# Designing a minibinder for 16 kDa phloem protein 1

The target is 16 kDa phloem protein 1 from Brassicaceae.

Target sequence: MAVGILEVSLISGKGLKRSDFLGKIDPYVEIQYKGQTRKSSVAKEDGGRNPTWNDKLKWRAEFPGSGADYKLIVKVMDHDTFSSDDFIGEATVHVKELLEMGVEKGTAELRPTKYNIVDSDLSFVGELLIGVSYSLLQDRGMDGEQFGGWKHSQVD

Starting binder: QELSAEEFRDAFVEILSRYQVPDYGEAREVFREYRRTRDPEERRRLNRALREFLEEFRRRFAQ

Predicted starting complex, target first:
């Protein structure tokens, strides 16, 4: 079992829209990996259709990990101050090969790549530009208070 | 064997996230009908059609 940091670079979106909705959106992204969710900032500029976030989201990642799936579930949401946030659409990013290479080489990355976002009806509702990296942790607990010794995994 | 609507959506999303699939609209219409249909025979027929689409798309794009 190896342990490392899985990092998502959420760069930007393009052509984002809610199906059957003509108004402005305030998009943010929720990314889930093995049951753990991280959220981006909320973009508010230009009606939200082409946001720029440049956010980095991080998980502690074990390999082999629990379960069979090594994927990022990427959900685009529309934030609303006065009501429930609405789902815009989603994508899936597979990271098993990234983790395999990262464990073997110490680090690995998927360069920023465009991913189609599809809604609940499988209609295209925009795209995201996402990069992914993995860095194997070399610290075997000699100073466990840096990551494993803190007893809590706050985002970064 | 048989997949739920959610399982089909997840499987199609995995392919559609990465690839342009010029003929996916047919699969999308079958998926929409499958979500609406309550008749067990129609659900079984549509379920089989969706599995065939997934098999074809995986063969072409995702392996």
């Amino acid at each position: 079992m190896a342990v490392g940091i899985l990092e998502v670079s959420l760069i930007s979106g393009k052509g984002l829209k809610r199906s059957d909705f003509l108004g402005k959106i305030d998009p943010y992204v929720e990314i889930q990996y093995k049951g753990q969710t991280r959220k981006s900032s909320v973009a508010k500029e230009d009606g939200g259709r082409n946001p720029t976030w440049n956010d980095k989201l991080k998980w502690r990642a074990e390999f082999p990990g629990s379960g069979a799936d090594y994927k990022l579930i990427v959900k685009v949401m529309d934030h609303d101050t006065f009501s429930s946030d609405d789902f815009i659409g989603e994508a899936t990013v597979h990271v098993k090969e990234l983790l395999e290479m990262g464990v073997e080489k110490g680090t690995a990355e998927l360069r920023p790549t465009k991913y189609n976002i599809v809604d609940s009806d499988l209609s295209f509702v925009g795209e995201l530009l996402i990069g992914v990296s993995y860095s194997l942790l070399q610290d075997r607990g000699m100073d466990g208070e840096q990551f494993g010794g803190w007893k809590h995994s706050q985002v970064d | 064997q048989e997949l739920s609507a959610e399982e089909f959506r997840d499987a199609f999303v995995e392919i559609l996230s990465r690839y342009q699939v010029p003929d996916y609209g047919e699969a999308r219409e079958v998926f929409r009908e499958y979500r609406r249909t309550r008749d067990p025979e129609e659900r079984r027929r549509l379920n089989r059609a969706l599995r065939e689409f997934l098999e074809e798309f995986r063969r072409r794009f995702a392996q």

Every structure and effect on binding described here comes from computation, not from an experiment.

## Variant 1

In the starting binder, our first reference, F12 rests against target L122 and loop residue Q20 grazes target N116. Does F12→M + Q20→R compromise predicted binding?

Result: No, it strengthens it, and this becomes the reference. M12 keeps the L122 contact, while R20 hydrogen-bonds to N116 and reaches target F124. Arginine's length may help, though neither replacement is tested alone.

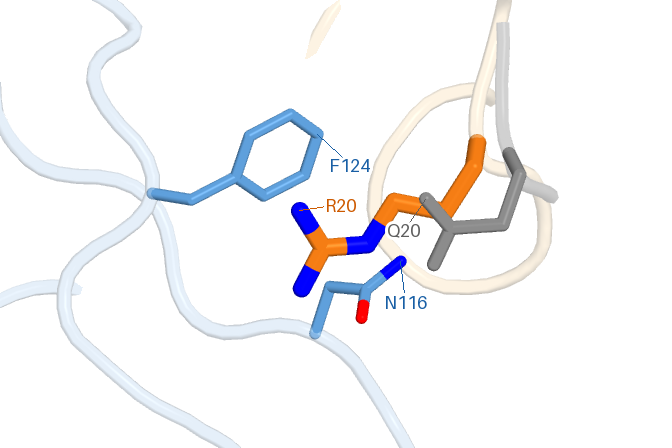
Q20→R beside target N116 and F124, with the old side chain gray, the new one orange and target residues blue. Only one of the repeated predictions is pictured each time, with dashes for its possible hydrogen bonds; the text goes by what most predictions agree on, which may be fewer bonds.

## Variant 2

On helix 1, binder R9 forms a salt bridge with target E90; on helix 2, F31 touches target D121 and L122. Would R9→Y + F31→E be a gain or a loss?

Result: A predicted loss, so the reference stays. Y9 hydrogen-bonds to E90, but E31 makes no lasting contact. A carboxylate probably suits neither the oily L122 nor the acidic D121.

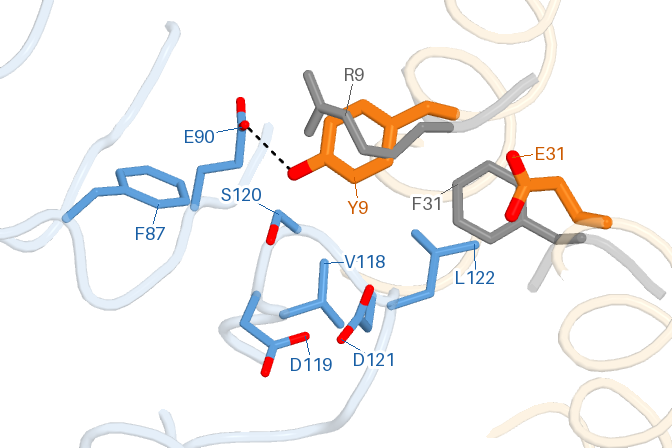
R9→Y + F31→E near target E90, D121 and L122.

## Variant 3

Binder R9 pairs with target E90, and E14, also on helix 1, pairs with target K71 while touching T92 and H94. Does R9→Y + E14→S help or hurt?

Result: It helps predicted binding, and both replacements carry forward. Y9 hydrogen-bonds to target E90 and the D119 backbone and lies against L122; S14 hydrogen-bonds to H94. Since Y9 appears in both, E31 now looks responsible for variant 2's loss.

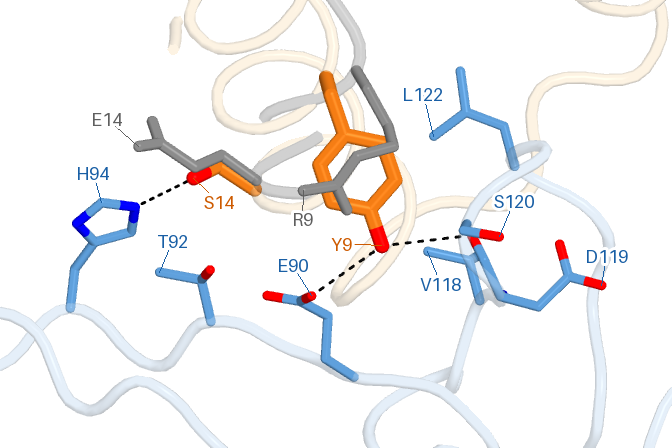
R9→Y + E14→S near target E90, H94, D119 and L122.

## Variant 4

Binder L16, on helix 1, nestles among target V118, L122 and F124, while R20 now only brushes target N116. Is L16→R + R20→K likely to strengthen binding?

Result: No, it is predicted to weaken it greatly. R16 keeps a backbone hydrogen bond to N116 but loses the hydrophobic packing, and K20 has no stable contact. This nonpolar patch probably accommodates a charge poorly.

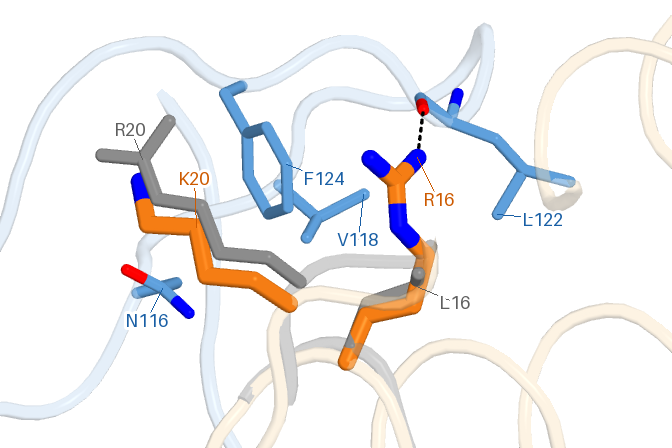
L16→R + R20→K near target N116, V118, L122 and F124.

## Variant 5

Binder R20 skims target N116, and F31 leans on target L122. With R20→T + F31→L, is binding tightened or loosened?

Result: Loosened, by the look of the model. T20 makes no regular contact, and L31 hardly reaches L122. Leucine may be too small to stand in for the ring, although losing R20 could also matter.

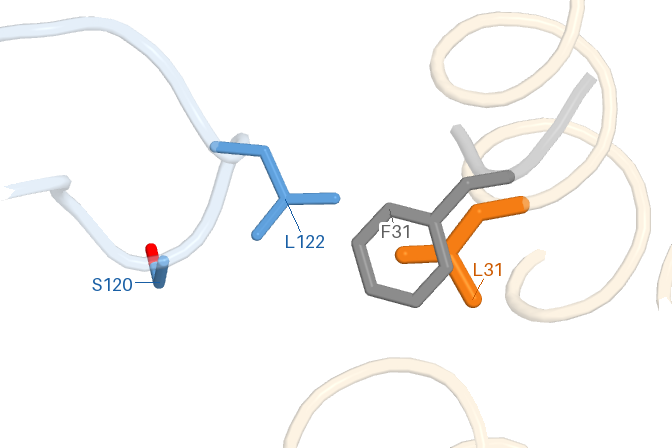
F31→L beside target S120 and L122.

## Variant 6

Binder L16 covers target V118, L122 and F124, and R32, on helix 2, just reaches target D121. Does L16→H + R32→K compromise binding?

Result: Yes, predicted binding is severely compromised. K32 settles against D121, but H16 retains only the backbone bond to target N116. As in variant 4, the likely cost is a polar side chain displacing leucine from the hydrophobic patch.

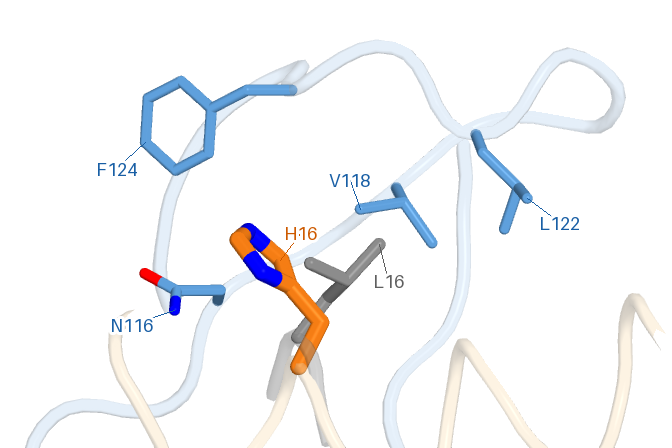
L16→H near target N116, V118, L122 and F124.

## Variant 7

Binder V13, on helix 1, fits against target E90, A91 and V118. R35, on helix 2, bonds to the target's S120 backbone and pairs with D121. Would V13→W + R35→N be a gain or a loss?

Result: A large predicted loss. W13 adds hydrogen bonds to the target backbone, but binder Y9 loses E90 and N35 disengages. Crowding by tryptophan, the missing salt bridge, or both may be responsible.

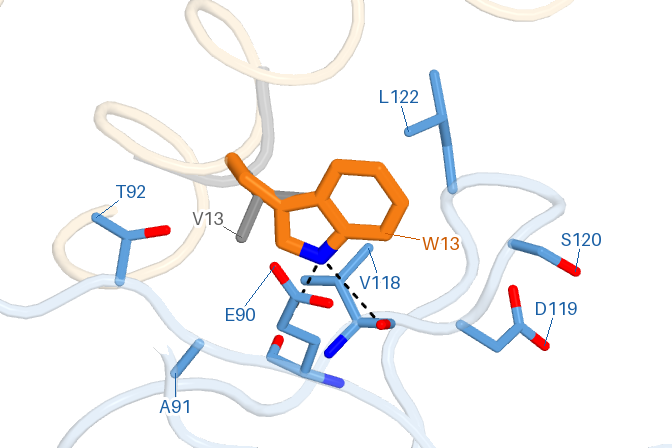
V13→W near target E90, A91 and V118.

## Variant 8

Binder Y9 spans target E90, D119, S120 and L122, and M12 also touches L122. Does restoring the starting residues, Y9→R + M12→F, help or hurt?

Result: It hurts predicted binding badly. R9 regains its salt bridge and F12 touches L122, but neither R9 nor binder L16 packs there. Enclosing this target leucine may be worth more than the charge pair.

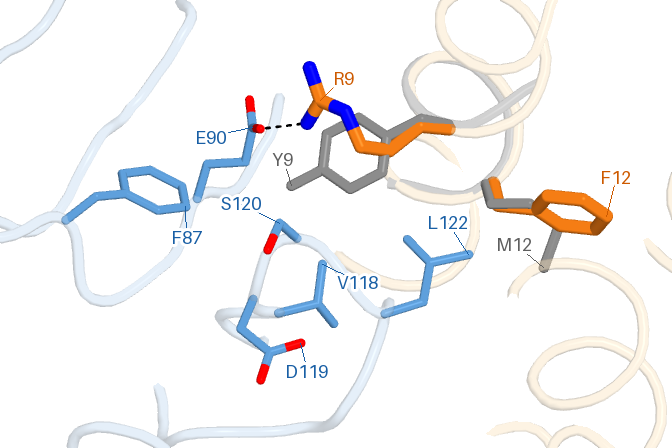
Y9→R + M12→F near target E90, D119, S120 and L122.

## Variant 9

Binder S14 hydrogen-bonds to target H94, while A62, near the binder's end, has no regular partner. Is S14→D + A62→G likely to strengthen binding?

Result: No, it is predicted to be about neutral, and the reference stays. D14 keeps the H94 bond and G62 remains unengaged. Either short polar side chain seems adequate at position 14.

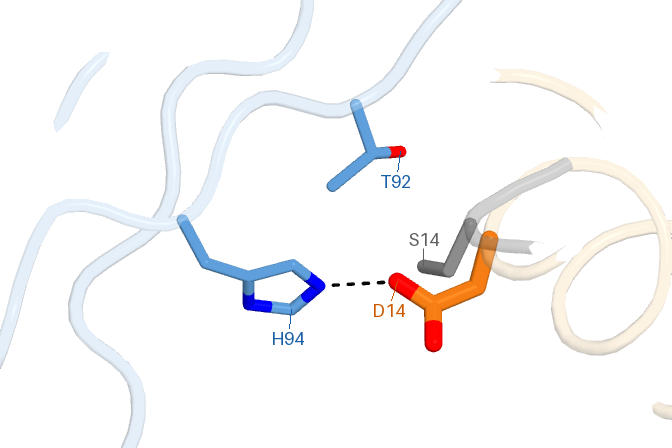
S14→D beside target T92 and H94.

## Variant 10

Binder Y24, on helix 2, bonds to the target's L122 backbone and touches L122 and F124; R35 holds target S120 and D121. With Y24→R + R35→K, is binding tightened or loosened?

Result: Loosened, according to the prediction. R24 keeps the backbone bond and F124 contact, but K35 merely grazes S120. Lysine may fail to reproduce arginine's hydrogen-bond geometry, though R24 also gives up packing against L122.

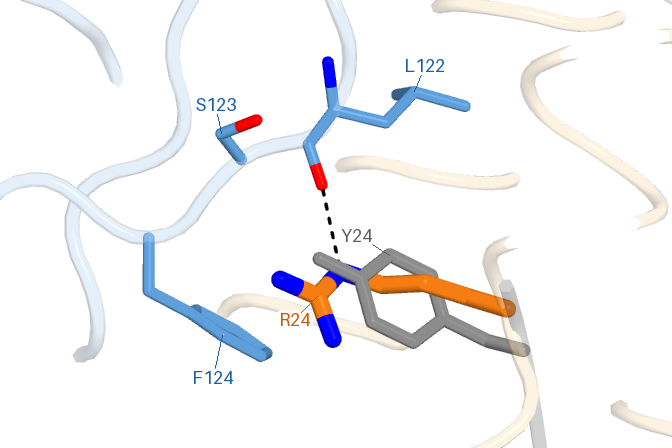
Y24→R beside target L122, S123 and F124.

## Variant 11

Binder Y24 lies against target L122 and F124. One turn along, R28 touches L122 and hydrogen-bonds to target S123 and the D121 backbone. Does Y24→R + R28→S compromise binding?

Result: Yes, modelled binding is compromised. Both new residues keep their bonds to the target backbone, but neither packs against L122, and the S123 bond disappears. Thinner coverage of this target loop is a plausible cause.

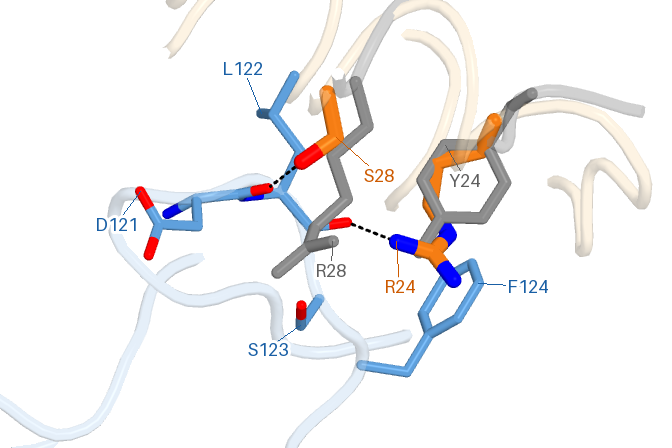
Y24→R + R28→S near target D121, L122, S123 and F124.

## Variant 12

Binder loop residue Y19 brushes target N116 and F124, while Y24 engages target L122 and F124. Would Y19→Q + Y24→I be a gain or a loss?

Result: Neither one, as computed, so the reference stays. Q19 remains peripheral and I24 loses contact. Binder R28 gains a bond to the L122 backbone and R18 meets target T113, which may compensate.

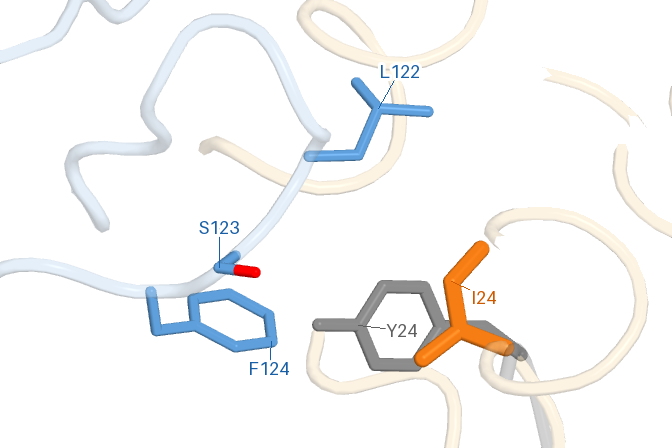
Y24→I beside target L122, S123 and F124.

## Variant 13

Binder loop residue V21 has no consistent target contact, and R32 only skims target D121. Does V21→P + R32→V help or hurt?

Result: It helps predicted binding, and this becomes the reference. V32 packs against D121 and binder F8 reaches target L122, although Y9 loses target D119. P21 stays off the target but may stiffen the loop; the two contributions cannot be separated.

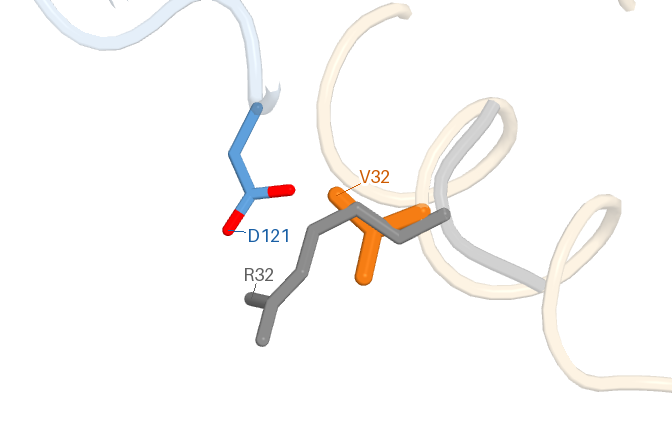
R32→V beside target D121.

## Variant 14

Binder V13 sits against target E90, A91 and V118, and F31 against target D121 and L122. Is V13→L + F31→P likely to strengthen binding?

Result: No, it is expected to weaken it sharply. L13 keeps only E90, P31 keeps only L122, and binder F8 and V32 lose their packing. Leucine may fit valine's space poorly, and proline probably distorts helix 2.

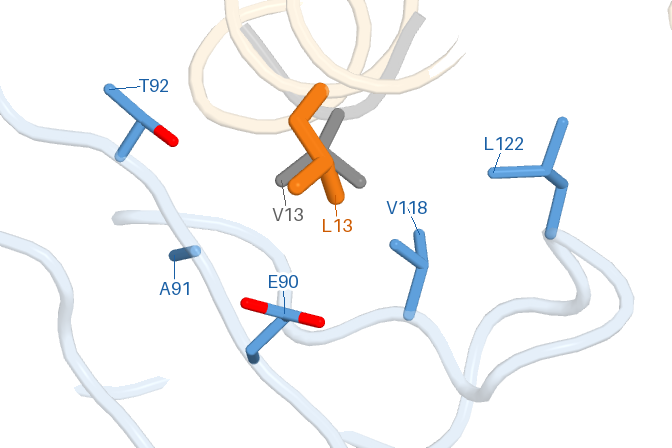
V13→L near target E90, A91 and V118.

## Variant 15

Binder S14 bonds to target H94; Y24 bonds to the target's L122 backbone and touches F124. With S14→G + Y24→H, is predicted binding tightened or loosened?

Result: Seemingly neither, and the reference stays. H24 reproduces tyrosine's contacts, while G14 gives up the H94 bond, suggesting that this bond contributes little.

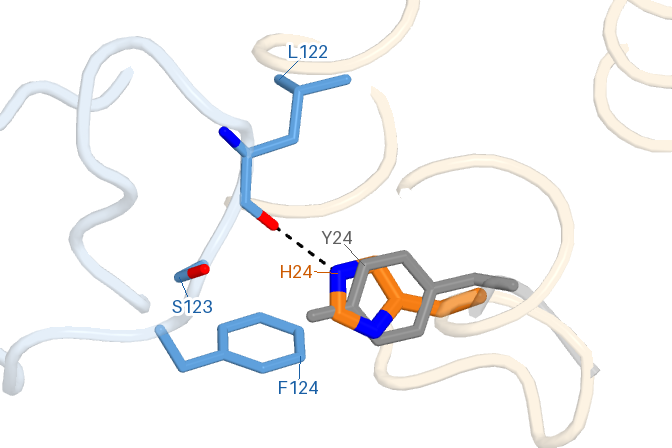
Y24→H beside target L122, S123 and F124.

## Variant 16

Binder S17, on helix 1, touches target A91 and bonds to the backbones of T92 and N116. Binder R28 holds target D121, L122 and S123. Does S17→Y + R28→H compromise binding?

Result: Yes, heavily, in the prediction. H28 preserves most of arginine's contacts. Y17 touches more of the target but loses the T92 bond, while binder V13 parts from target V118 and S14 from target H94. The bulky ring probably displaces the helix.

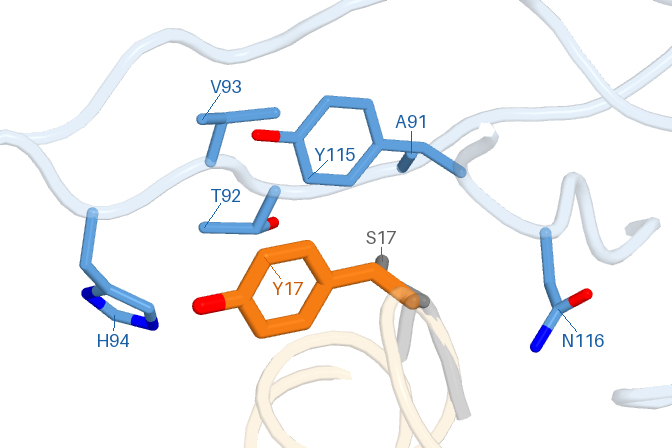
S17→Y near target A91, T92, H94, Y115 and N116.

## Variant 17

Binder S17 lies close against target A91, T92 and N116, and Y24 meets target L122 and F124. Would S17→E + Y24→D be a gain or a loss?

Result: A large predicted loss. The binder cannot be placed reliably, so no contacts explain the outcome. A longer, charged side chain in serine's small space is one possible cause.

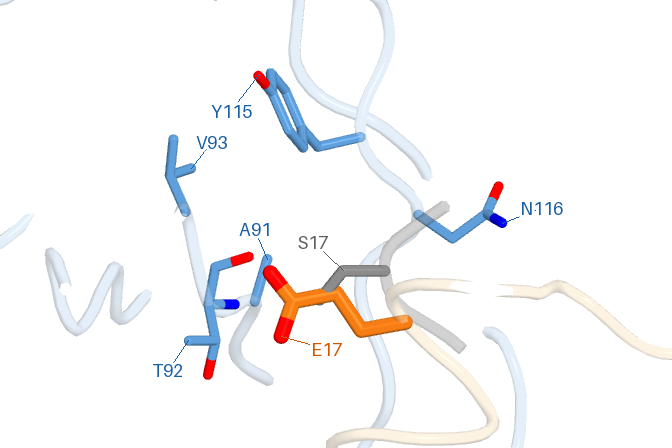
S17→E, with the variant laid onto the reference's pose, near target A91, T92, Y115 and N116.

## What the target wants

Variant 13 is the best design, with a confidently modelled interface and far better predicted binding than the start. It carries R9→Y + F12→M + E14→S + Q20→R + V21→P + R32→V.

Final binder: QELSAEEFYDAMVSILSRYRPPDYGEAREVFVEYRRTRDPEERRRLNRALREFLEEFRRRFAQ

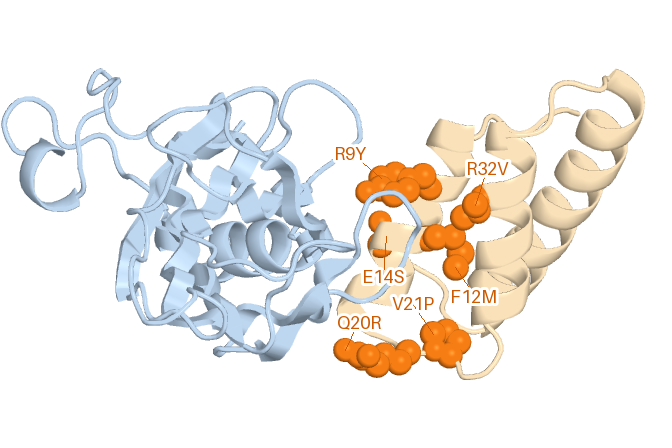
The final complex, with the target pale blue, the binder pale orange and side chains that differ from the start as orange spheres.

The predictions favor hydrophobic cover for target V118, L122 and F124, centered on binder L16, with F8, Y9, M12 and F31 around L122. Against the target's strands they favor compact side chains: valine at 13 and serine at 17. Arginines at binder positions 28 and 35 suit the target loop from S120 to S123, offering hydrogen bonds and, from R35, a salt bridge with D121.

Binder positions 14 and 24 tolerate several substitutes, although variants with a charge at 24 fare worse. R20, P21 and V32 accompany predicted gains, but replacements come in pairs, so individual roles remain inferences. The predictions disfavor polar residues at 16, bulk at 13 or 17, shortening R35, and exchanging the ring at 31 for an acid, a smaller side chain or proline.